# Nanobody design against bacterial small ribosomal subunit protein bS6

Target, bS6: MLTEYEMVTLFHPRLDEEGVEQVSQWLQDRIASLGGEDITVIPWGRRKLAYPIQKQLEATYIQIDFKLDGSRVAELTRAMRIHEDIMRQLVVRKQDL

Starting nanobody, numbered sequentially along the chain: QVQLQESGGGLVQAGGSLRLSCAASGNIRNLLIGGWYRQAPGKEREFVAGIFSADPDYADSVKGRFTISRDNAKNTVYLQMNSLKPEDTAVYYCAAELYKQIGFYWGQGTQVTVSS

Predicted complex (target, then binder):
């Protein structure tokens, strides 16, 4: 059974527009590979951070909505943690919003 | 409207511990970022610790001594402060960025005083 999620990701500001698109596509492909469906990307743009992360004062914020089996979310976030251009992520169940 | 309220400050001897709490109230669903700043008299406000989802970040001066955590069910962010030093004396402010809400919210501060 698939659960609806919203995910906010913070991409490193060194990424230009093409880089953001490439990492965003990598994310979508990873979600799909885990059986994810109904994947939608909602860019928030470059924003100042409330505190430094990896010594950066800003990041590119991307929201990704998707459906995924809740048992696979940890696999997704684990893969994201080792990606050098993804600084942080927050995954929220839509029903909890 | 979102309101942040700090608690848990006080006077403690060097080497001691305190746990600060920052409770969010109002129409809040999920914290995007929770964090702590501090300001000593005559100094600028400085970052202490922050947490994005489950990922903490710390100022170098507090690494290994302070631990930030969050409890989503209670809409609360905690700062466990161990091995306190007189240099940690300051007013501690909670700060938050909320999911899909514009702005960064601040609490009114709680005093922490560490005596030698």
């Amino acid at each position: 059974m698939l659960t609806e999620y919203e995910m906010v990701t913070l991409f490193h500001p060194r990424l230009d527009e093409e880089g953001v698109e490439q990492v965003s596509q990598w994310l979508q492909d990873r979600i799909a590979s885990l059986g994810g469906e109904d994947i939608t990307v909602i860019p928030w743009g470059r924003r100042k951070l409330a505190y430094p992360i990896q010594k950066q004062l800003e990041a590119t914020y991307i929201q990704i909505d998707f459906k995924l089996d809740g048992s696979r979310v940890a696999e997704l976030t684990r893969a994201m943690r080792i990606h050098e251009d993804i600084m942080r992520q927050l995954v929220v169940r839509k029903q909890d919003l | 409207q979102v309101q942040l309220q700090e608690s848990g400050g006080g006077l403690v001897q060097a080497g001691g511990s305190l746990r600060l709490s920052c409770a969010a109230s109002g129409n809040i669903r999920n914290l995007l970022i929770g964090g702590w700043y501090r300001q000593a008299p005559g100094k600028e406000r400085e970052f202490v610790a922050g947490i994005f989802s489950a990922d903490p970040d710390y100022a170098d001066s507090v690494k290994g001594r302070f631990t930030i955590s969050r409890d989503n069910a209670k809409n609360t962010v905690y700062l466990q402060m161990n091995s306190l030093k007189p240099e940690d004396t300051a007013v501690y402010y909670c700060a938050a960025e909320l999911y899909k809400q514009i702005g960064f919210y601040w609490g009114q501060g709680t005093q922490v005083t560490v005596s030698s």

All structures and binding outcomes here are predictions from a modelled interface, not measurements.

## 1. N30F and F104N

The predicted verdict on N30F with F104N is strongly stabilizing for binding. In CDR1, N30 only grazes the target, whereas F30 rests against its hydrophobic L90, V92 and L97. In CDR3, N104 keeps the contact with target A50 and adds a hydrogen bond to the backbone of target K48. Either edit could explain the gain, and this mutant becomes the template for further edits.

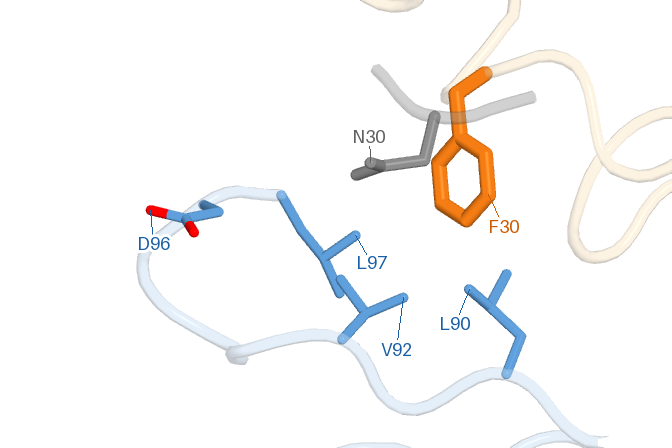
N30F, with the old side chain in gray, the new one in orange, and target L90, V92, D96 and L97 in blue. Each close-up shows one of several predicted models, with close polar atoms joined by dashes; only those that persist from model to model count as bonds in the text.

## 2. E97Y and N104V

E97Y with N104V is a large predicted loss for binding. CDR3 residue E97 hydrogen-bonds to target Y61 and the A50 backbone, while tyrosine makes only glancing contacts. Valine at 104 has no polar side chain to bond with the backbone of target K48. The template stands.

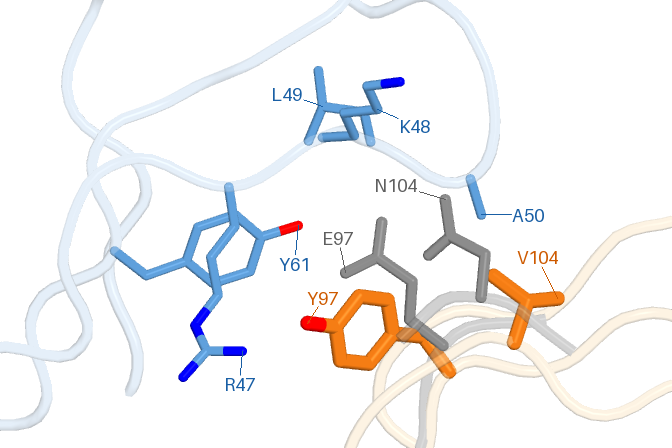
E97Y and N104V beside target R47, K48, L49, A50 and Y61.

## 3. F30Y and G50E

Versus the template, the F30Y and G50E mutant is predicted to be a much weaker binder. The template's F30 covers target leucines and valine, and its CDR2 G50 lies just beside target Y51. The mutant yields no reliable bound structure, so crowding by glutamate or a poorly accommodated tyrosine hydroxyl remains conjecture. Neither edit is kept.

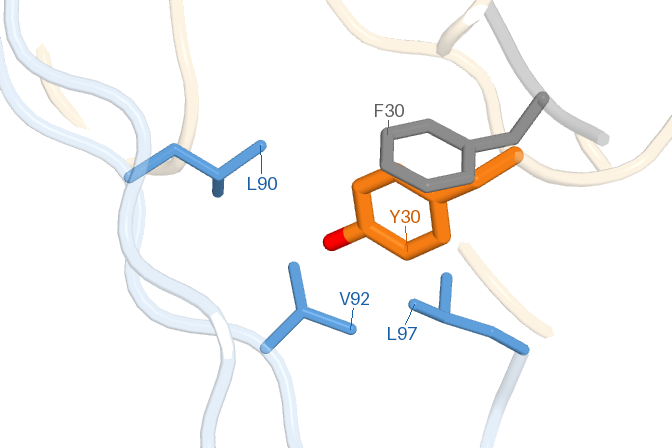
F30Y with target L90, V92 and L97.

## 4. E97A and Q101L

With E97A and Q101L, the binder is predicted to underperform the template. Alanine loses the hydrogen bonds to target A50 and Y61, and CDR3 position 101 gives up a faint contact with target R47. The lost bonds may matter, but the two effects cannot be separated. Both edits are dropped.

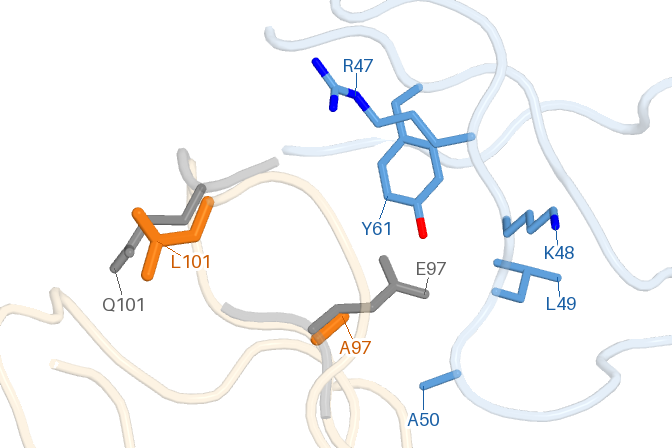
E97A and Q101L near target R47, L49, A50 and Y61.

## 5. G103Q and N104Y

After G103Q and N104Y, modelled binding deteriorates. Binder Q103 finds no lasting partner, while Y104 hydrogen-bonds to the target backbone at K48 and A50. However, binder E97 trades its hold on target L49 and A50 for a salt bridge with R47, suggesting that the ring competes for the same space. The template is unchanged.

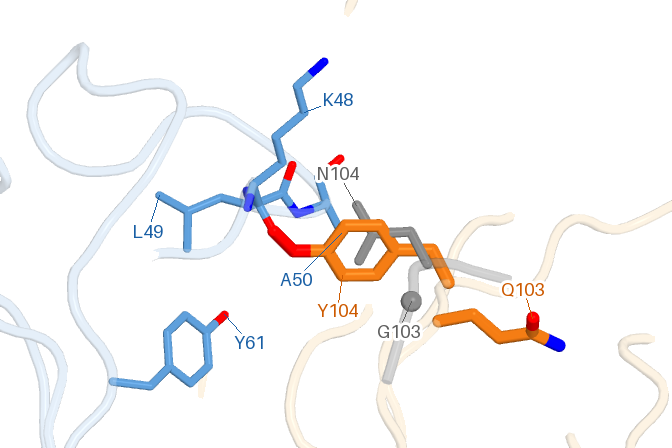
G103Q and N104Y with target K48, L49, A50 and Y61.

## 6. R29G and Y99S

Under R29G and Y99S, predicted affinity goes down. CDR1 residue R29 has little contact to lose, but CDR3 Y99 hydrogen-bonds to target E6 and lies against V8, W44 and L97. The short serine only skims that surface, and binder K100 also loses its salt bridge to target E6. Neither edit carries forward.

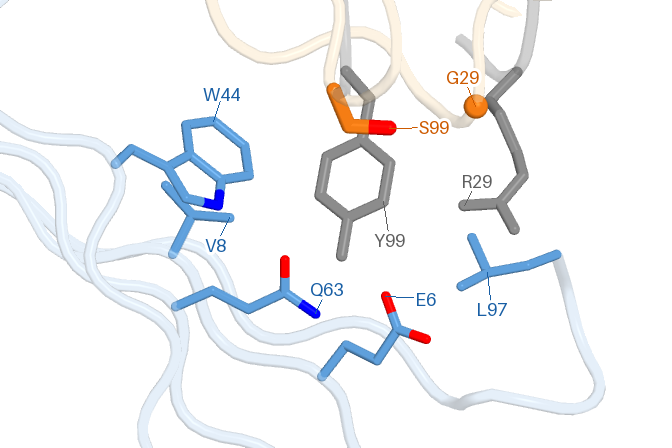
R29G and Y99S near target E6, V8, W44 and L97.

## 7. R29S and G50R

R29S with G50R is computed to be strongly destabilizing for binding. Both original residues touch the target only lightly, and no dependable complex emerges. Arginine may be too large for the glycine's place beside target Y51, though there are no contacts to confirm this. The template stays.

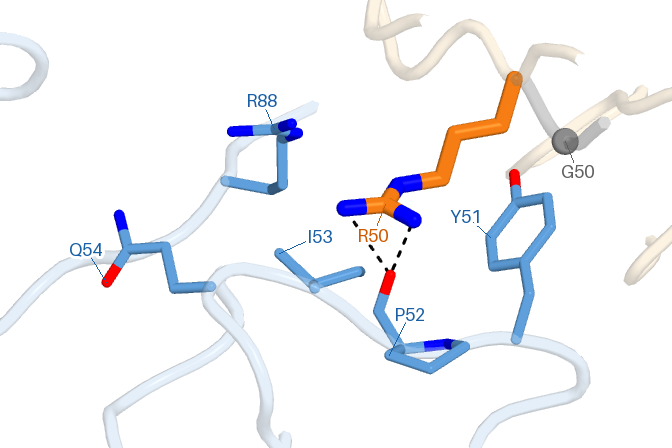
G50R with target Y51, P52, I53, Q54 and R88.

## 8. G34M and G50V

G34M with G50V is a large loss for predicted binding. These CDR1 and CDR2 glycines both border target Y51. The mutant cannot be placed with confidence, plausibly because added side chains take up room that the target's ring needs. Both glycines are retained.

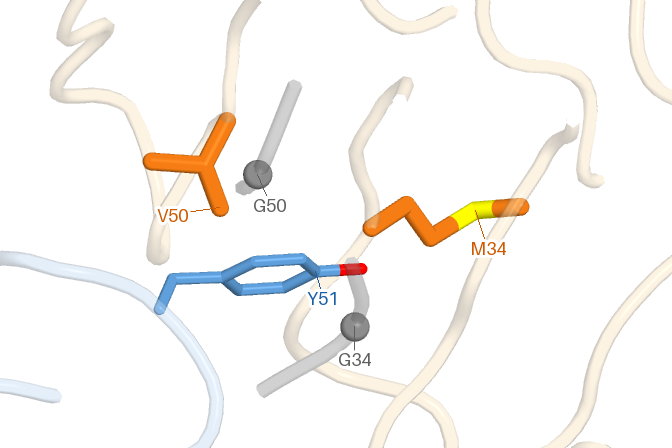
G34M and G50V around target Y51.

## 9. I33M and S53G

Against the template, the I33M and S53G mutant is expected to be a much stronger binder. In CDR1, I33 packs only against target Y51, while the longer, flexible methionine also reaches L49 and A50. CDR2 position 53 grazes target L90 before and after. The contacts point to methionine, although its effect is not isolated. Binder E97 meanwhile shifts from target L49 and A50 to lie against Y61. This mutant becomes the template.

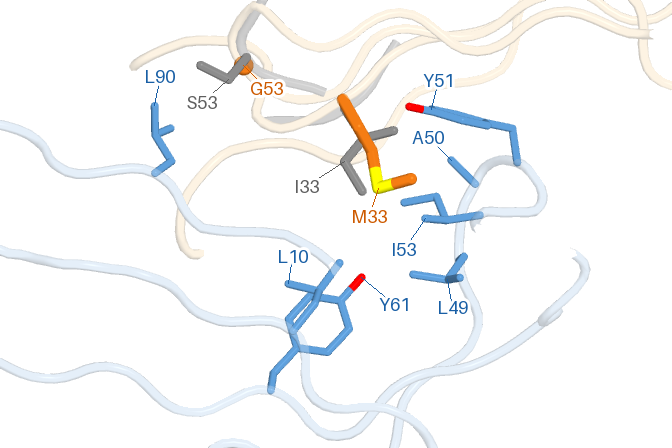
I33M and S53G with target L49, A50, Y51, Y61 and L90.

## 10. A96V and Y99I

With A96V and Y99I, the binder falls short of the template in the predictions. CDR3 position 96 stays marginal to target A50. Isoleucine at 99 meets target V8 and W44 but lacks the hydroxyl that bonds to E6. Binder R29 replaces K100 as the salt-bridge partner of target E6, apparently without making up the difference. The edits are discarded.

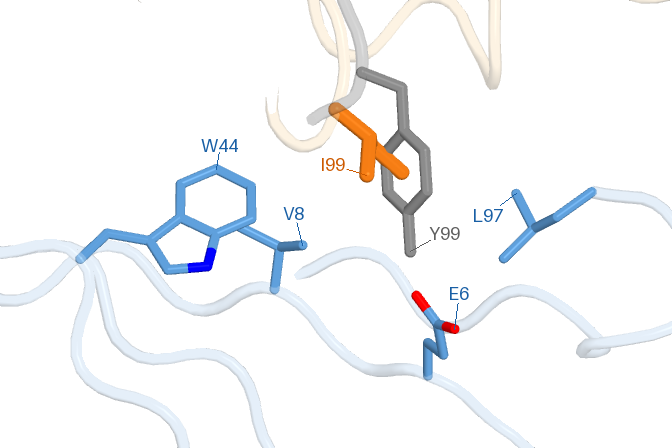
Y99I beside target E6, V8, W44 and L97.

## 11. E97G and I102E

After E97G and I102E, predicted binding remains comparable. Glycine gives up a salt bridge to target R47 and a hydrogen bond to Y61, while CDR3 E102 settles against target R47. The new glutamate may compensate, or E97 may contribute little in this template, which stays in place.

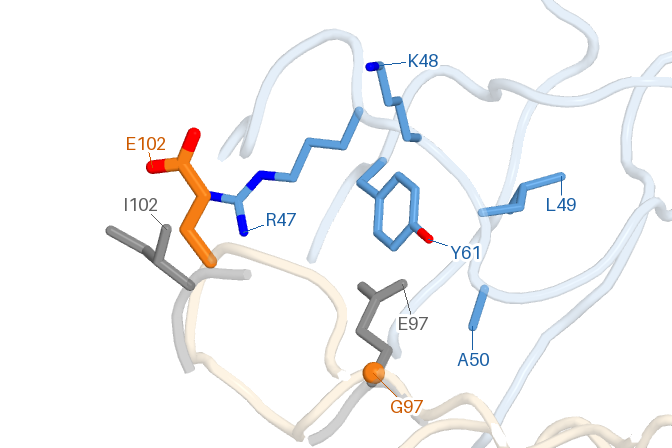
E97G and I102E near target R47, A50 and Y61.

## 12. I51V and Y99R

Under I51V and Y99R, computed affinity drops sharply. CDR2 position 51 keeps its backbone hydrogen bond to target Y51. Binder R99 forms a salt bridge with target E6 but no longer covers V8, and binder K100 loses both target E6 and W44. The adjacent positive charges may compete for the same acid. Neither edit is adopted.

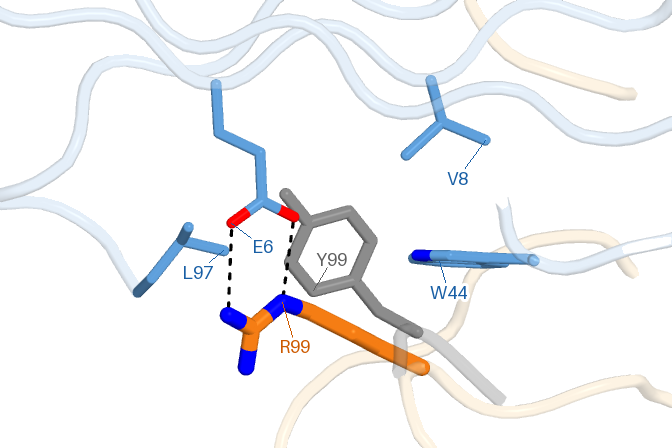
Y99R with target E6, V8, W44 and L97.

## 13. F52R and A95F

The prediction for F52R with A95F is strongly destabilizing for binding. CDR2 F52 lies across target L10, R88, Q89 and L90, and its backbone bonds to target Y51. Arginine gains a hydrogen bond to target Y61 but loses Q89, L90 and Y51, and brings a like charge beside R88. CDR3 F95 presses on target A50 and Y51, possibly disturbing binder M33, which loses target L49. The template holds.

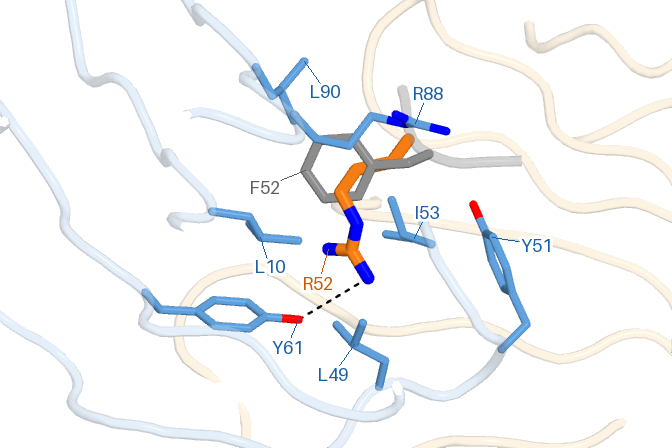
F52R among target L10, Y51, Y61, R88 and L90.

## 14. D55E and Y99H

D55E with Y99H is a predicted loss for binding. Either acid at CDR2 position 55 rests against target R88. Histidine at 99 engages target W44 and Q63 instead of E6, V8 and L97, and binder K100 again loses its salt bridge. The smaller ring seems a poor stand-in for tyrosine, and both edits are dropped.

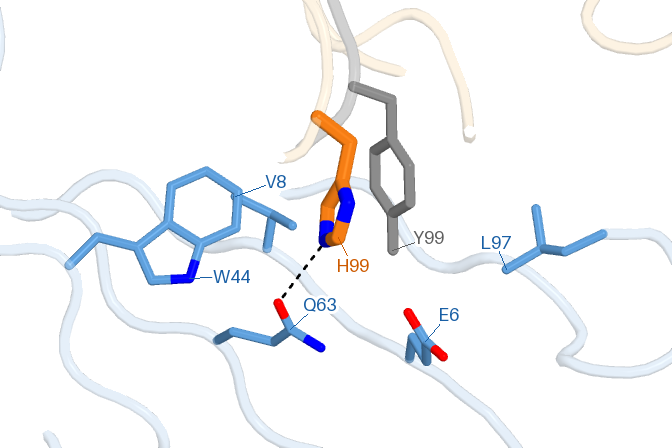
Y99H near target E6, V8, W44, Q63 and L97.

## 15. G34A and E97G

Versus the template, the G34A and E97G mutant is predicted to bind about equally well. Alanine, like glycine, just brushes target Y51. Position 97 loses its bonds to target R47 and Y61 with no evident replacement, suggesting that they are dispensable here. The template is kept.

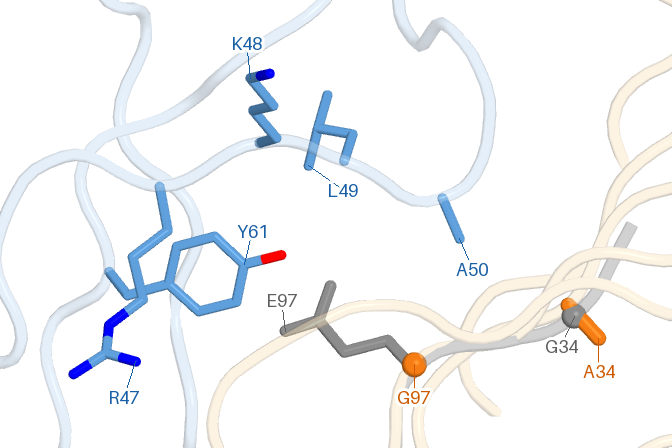
G34A and E97G with target R47, A50 and Y61.

## 16. K100S and I102W

With K100S and I102W, the binder is expected to underperform the template. CDR3 K100 pairs its charge with target E6 and leans on W44, and serine does neither. Tryptophan at 102 packs against target W44 and R47, but that apparently falls short, and binder N104 also loses its bond to target K48. Neither edit is kept.

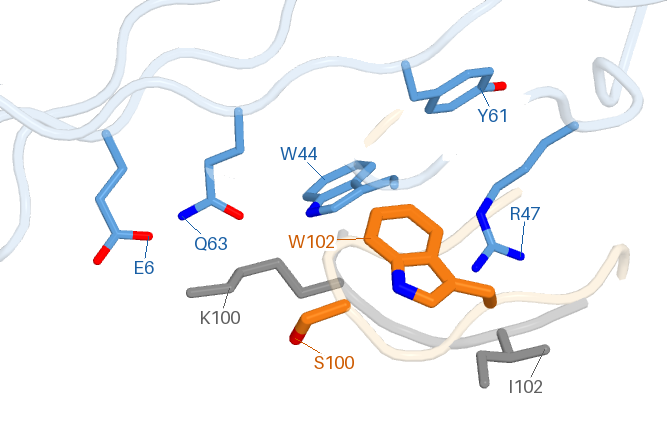
K100S and I102W beside target E6, W44 and R47.

## 17. A54E and I102L

After A54E and I102L, modelled binding is much the same. CDR2 position 54 has no consistent target contact in either form, and position 102 loses only a slight touch on target R47. Both appear peripheral, and the template stands.

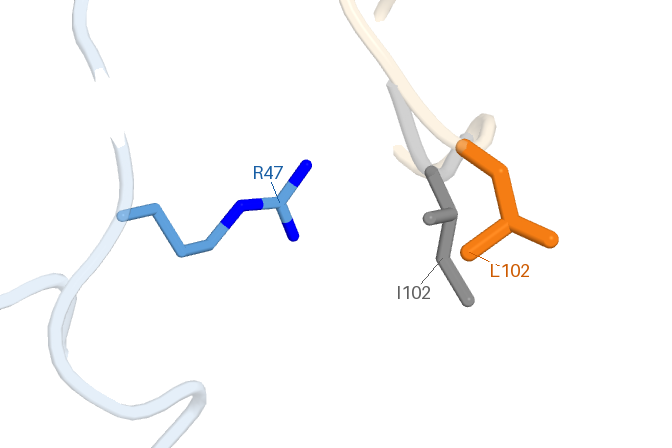
I102L near target R47.

## 18. G50M and N104L

Under G50M and N104L, predicted affinity falls steeply. Methionine packs against target Y51, but binder I51 and F52 lose their backbone hydrogen bonds to that residue, consistent with crowding. Leucine at 104 keeps contact with target A50 and loses the bond to the K48 backbone. Both edits are discarded.

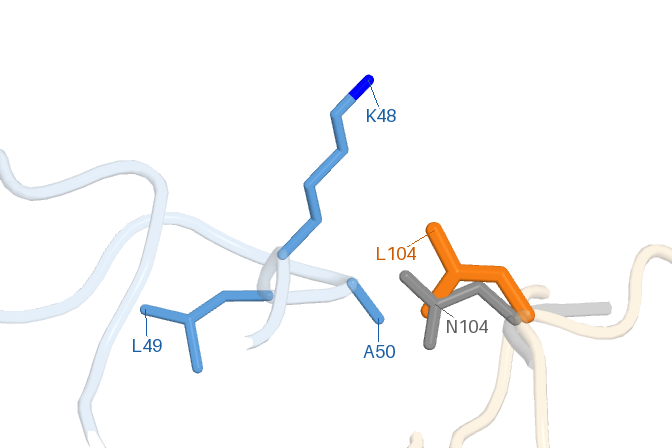
N104L with target K48, L49 and A50.

## What bS6 wants from a binder

The best design carries N30F, I33M, S53G and F104N. It has a confidently modelled interface and is predicted to bind far better than the starting nanobody.

Final sequence: QVQLQESGGGLVQAGGSLRLSCAASGNIRFLLMGGWYRQAPGKEREFVAGIFGADPDYADSVKGRFTISRDNAKNTVYLQMNSLKPEDTAVYYCAAELYKQIGNYWGQGTQVTVSS

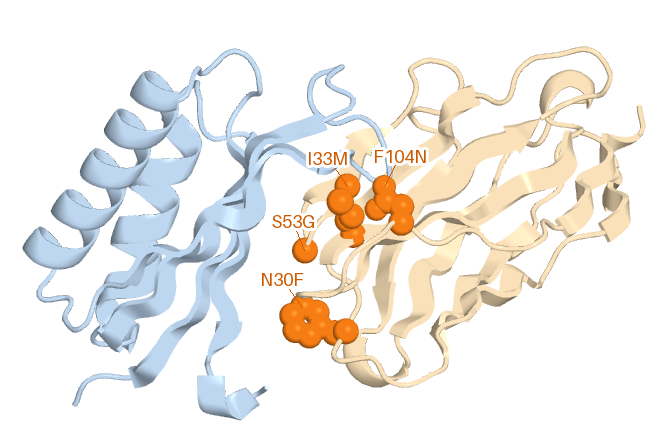
The final complex, with the target in pale blue, the binder in pale orange and the side chains that differ from the start as orange spheres.

The predictions favor hydrophobic side chains on the target's nonpolar patches: binder F30 on target L90 and L97, binder F52 on target L10 and L90, and binder M33 along target L49 to Y51. Target Y51 is central, surrounded also by binder Y37, F47, D57 and the CDR2 backbone.

Among polar contacts, they favor binder Y99 and K100 together at target E6, and binder N104 at the target's K48 backbone. Every mutant that replaces Y99 also loses the K100 salt bridge and fares worse. Binder positions 54 and 102 appear more tolerant, as does 97 in the final template.

The predictions argue most consistently against bulk at binder G50, and also against replacing Y99, F52 or K100. Because the edits come in pairs, these preferences for individual positions remain inferences.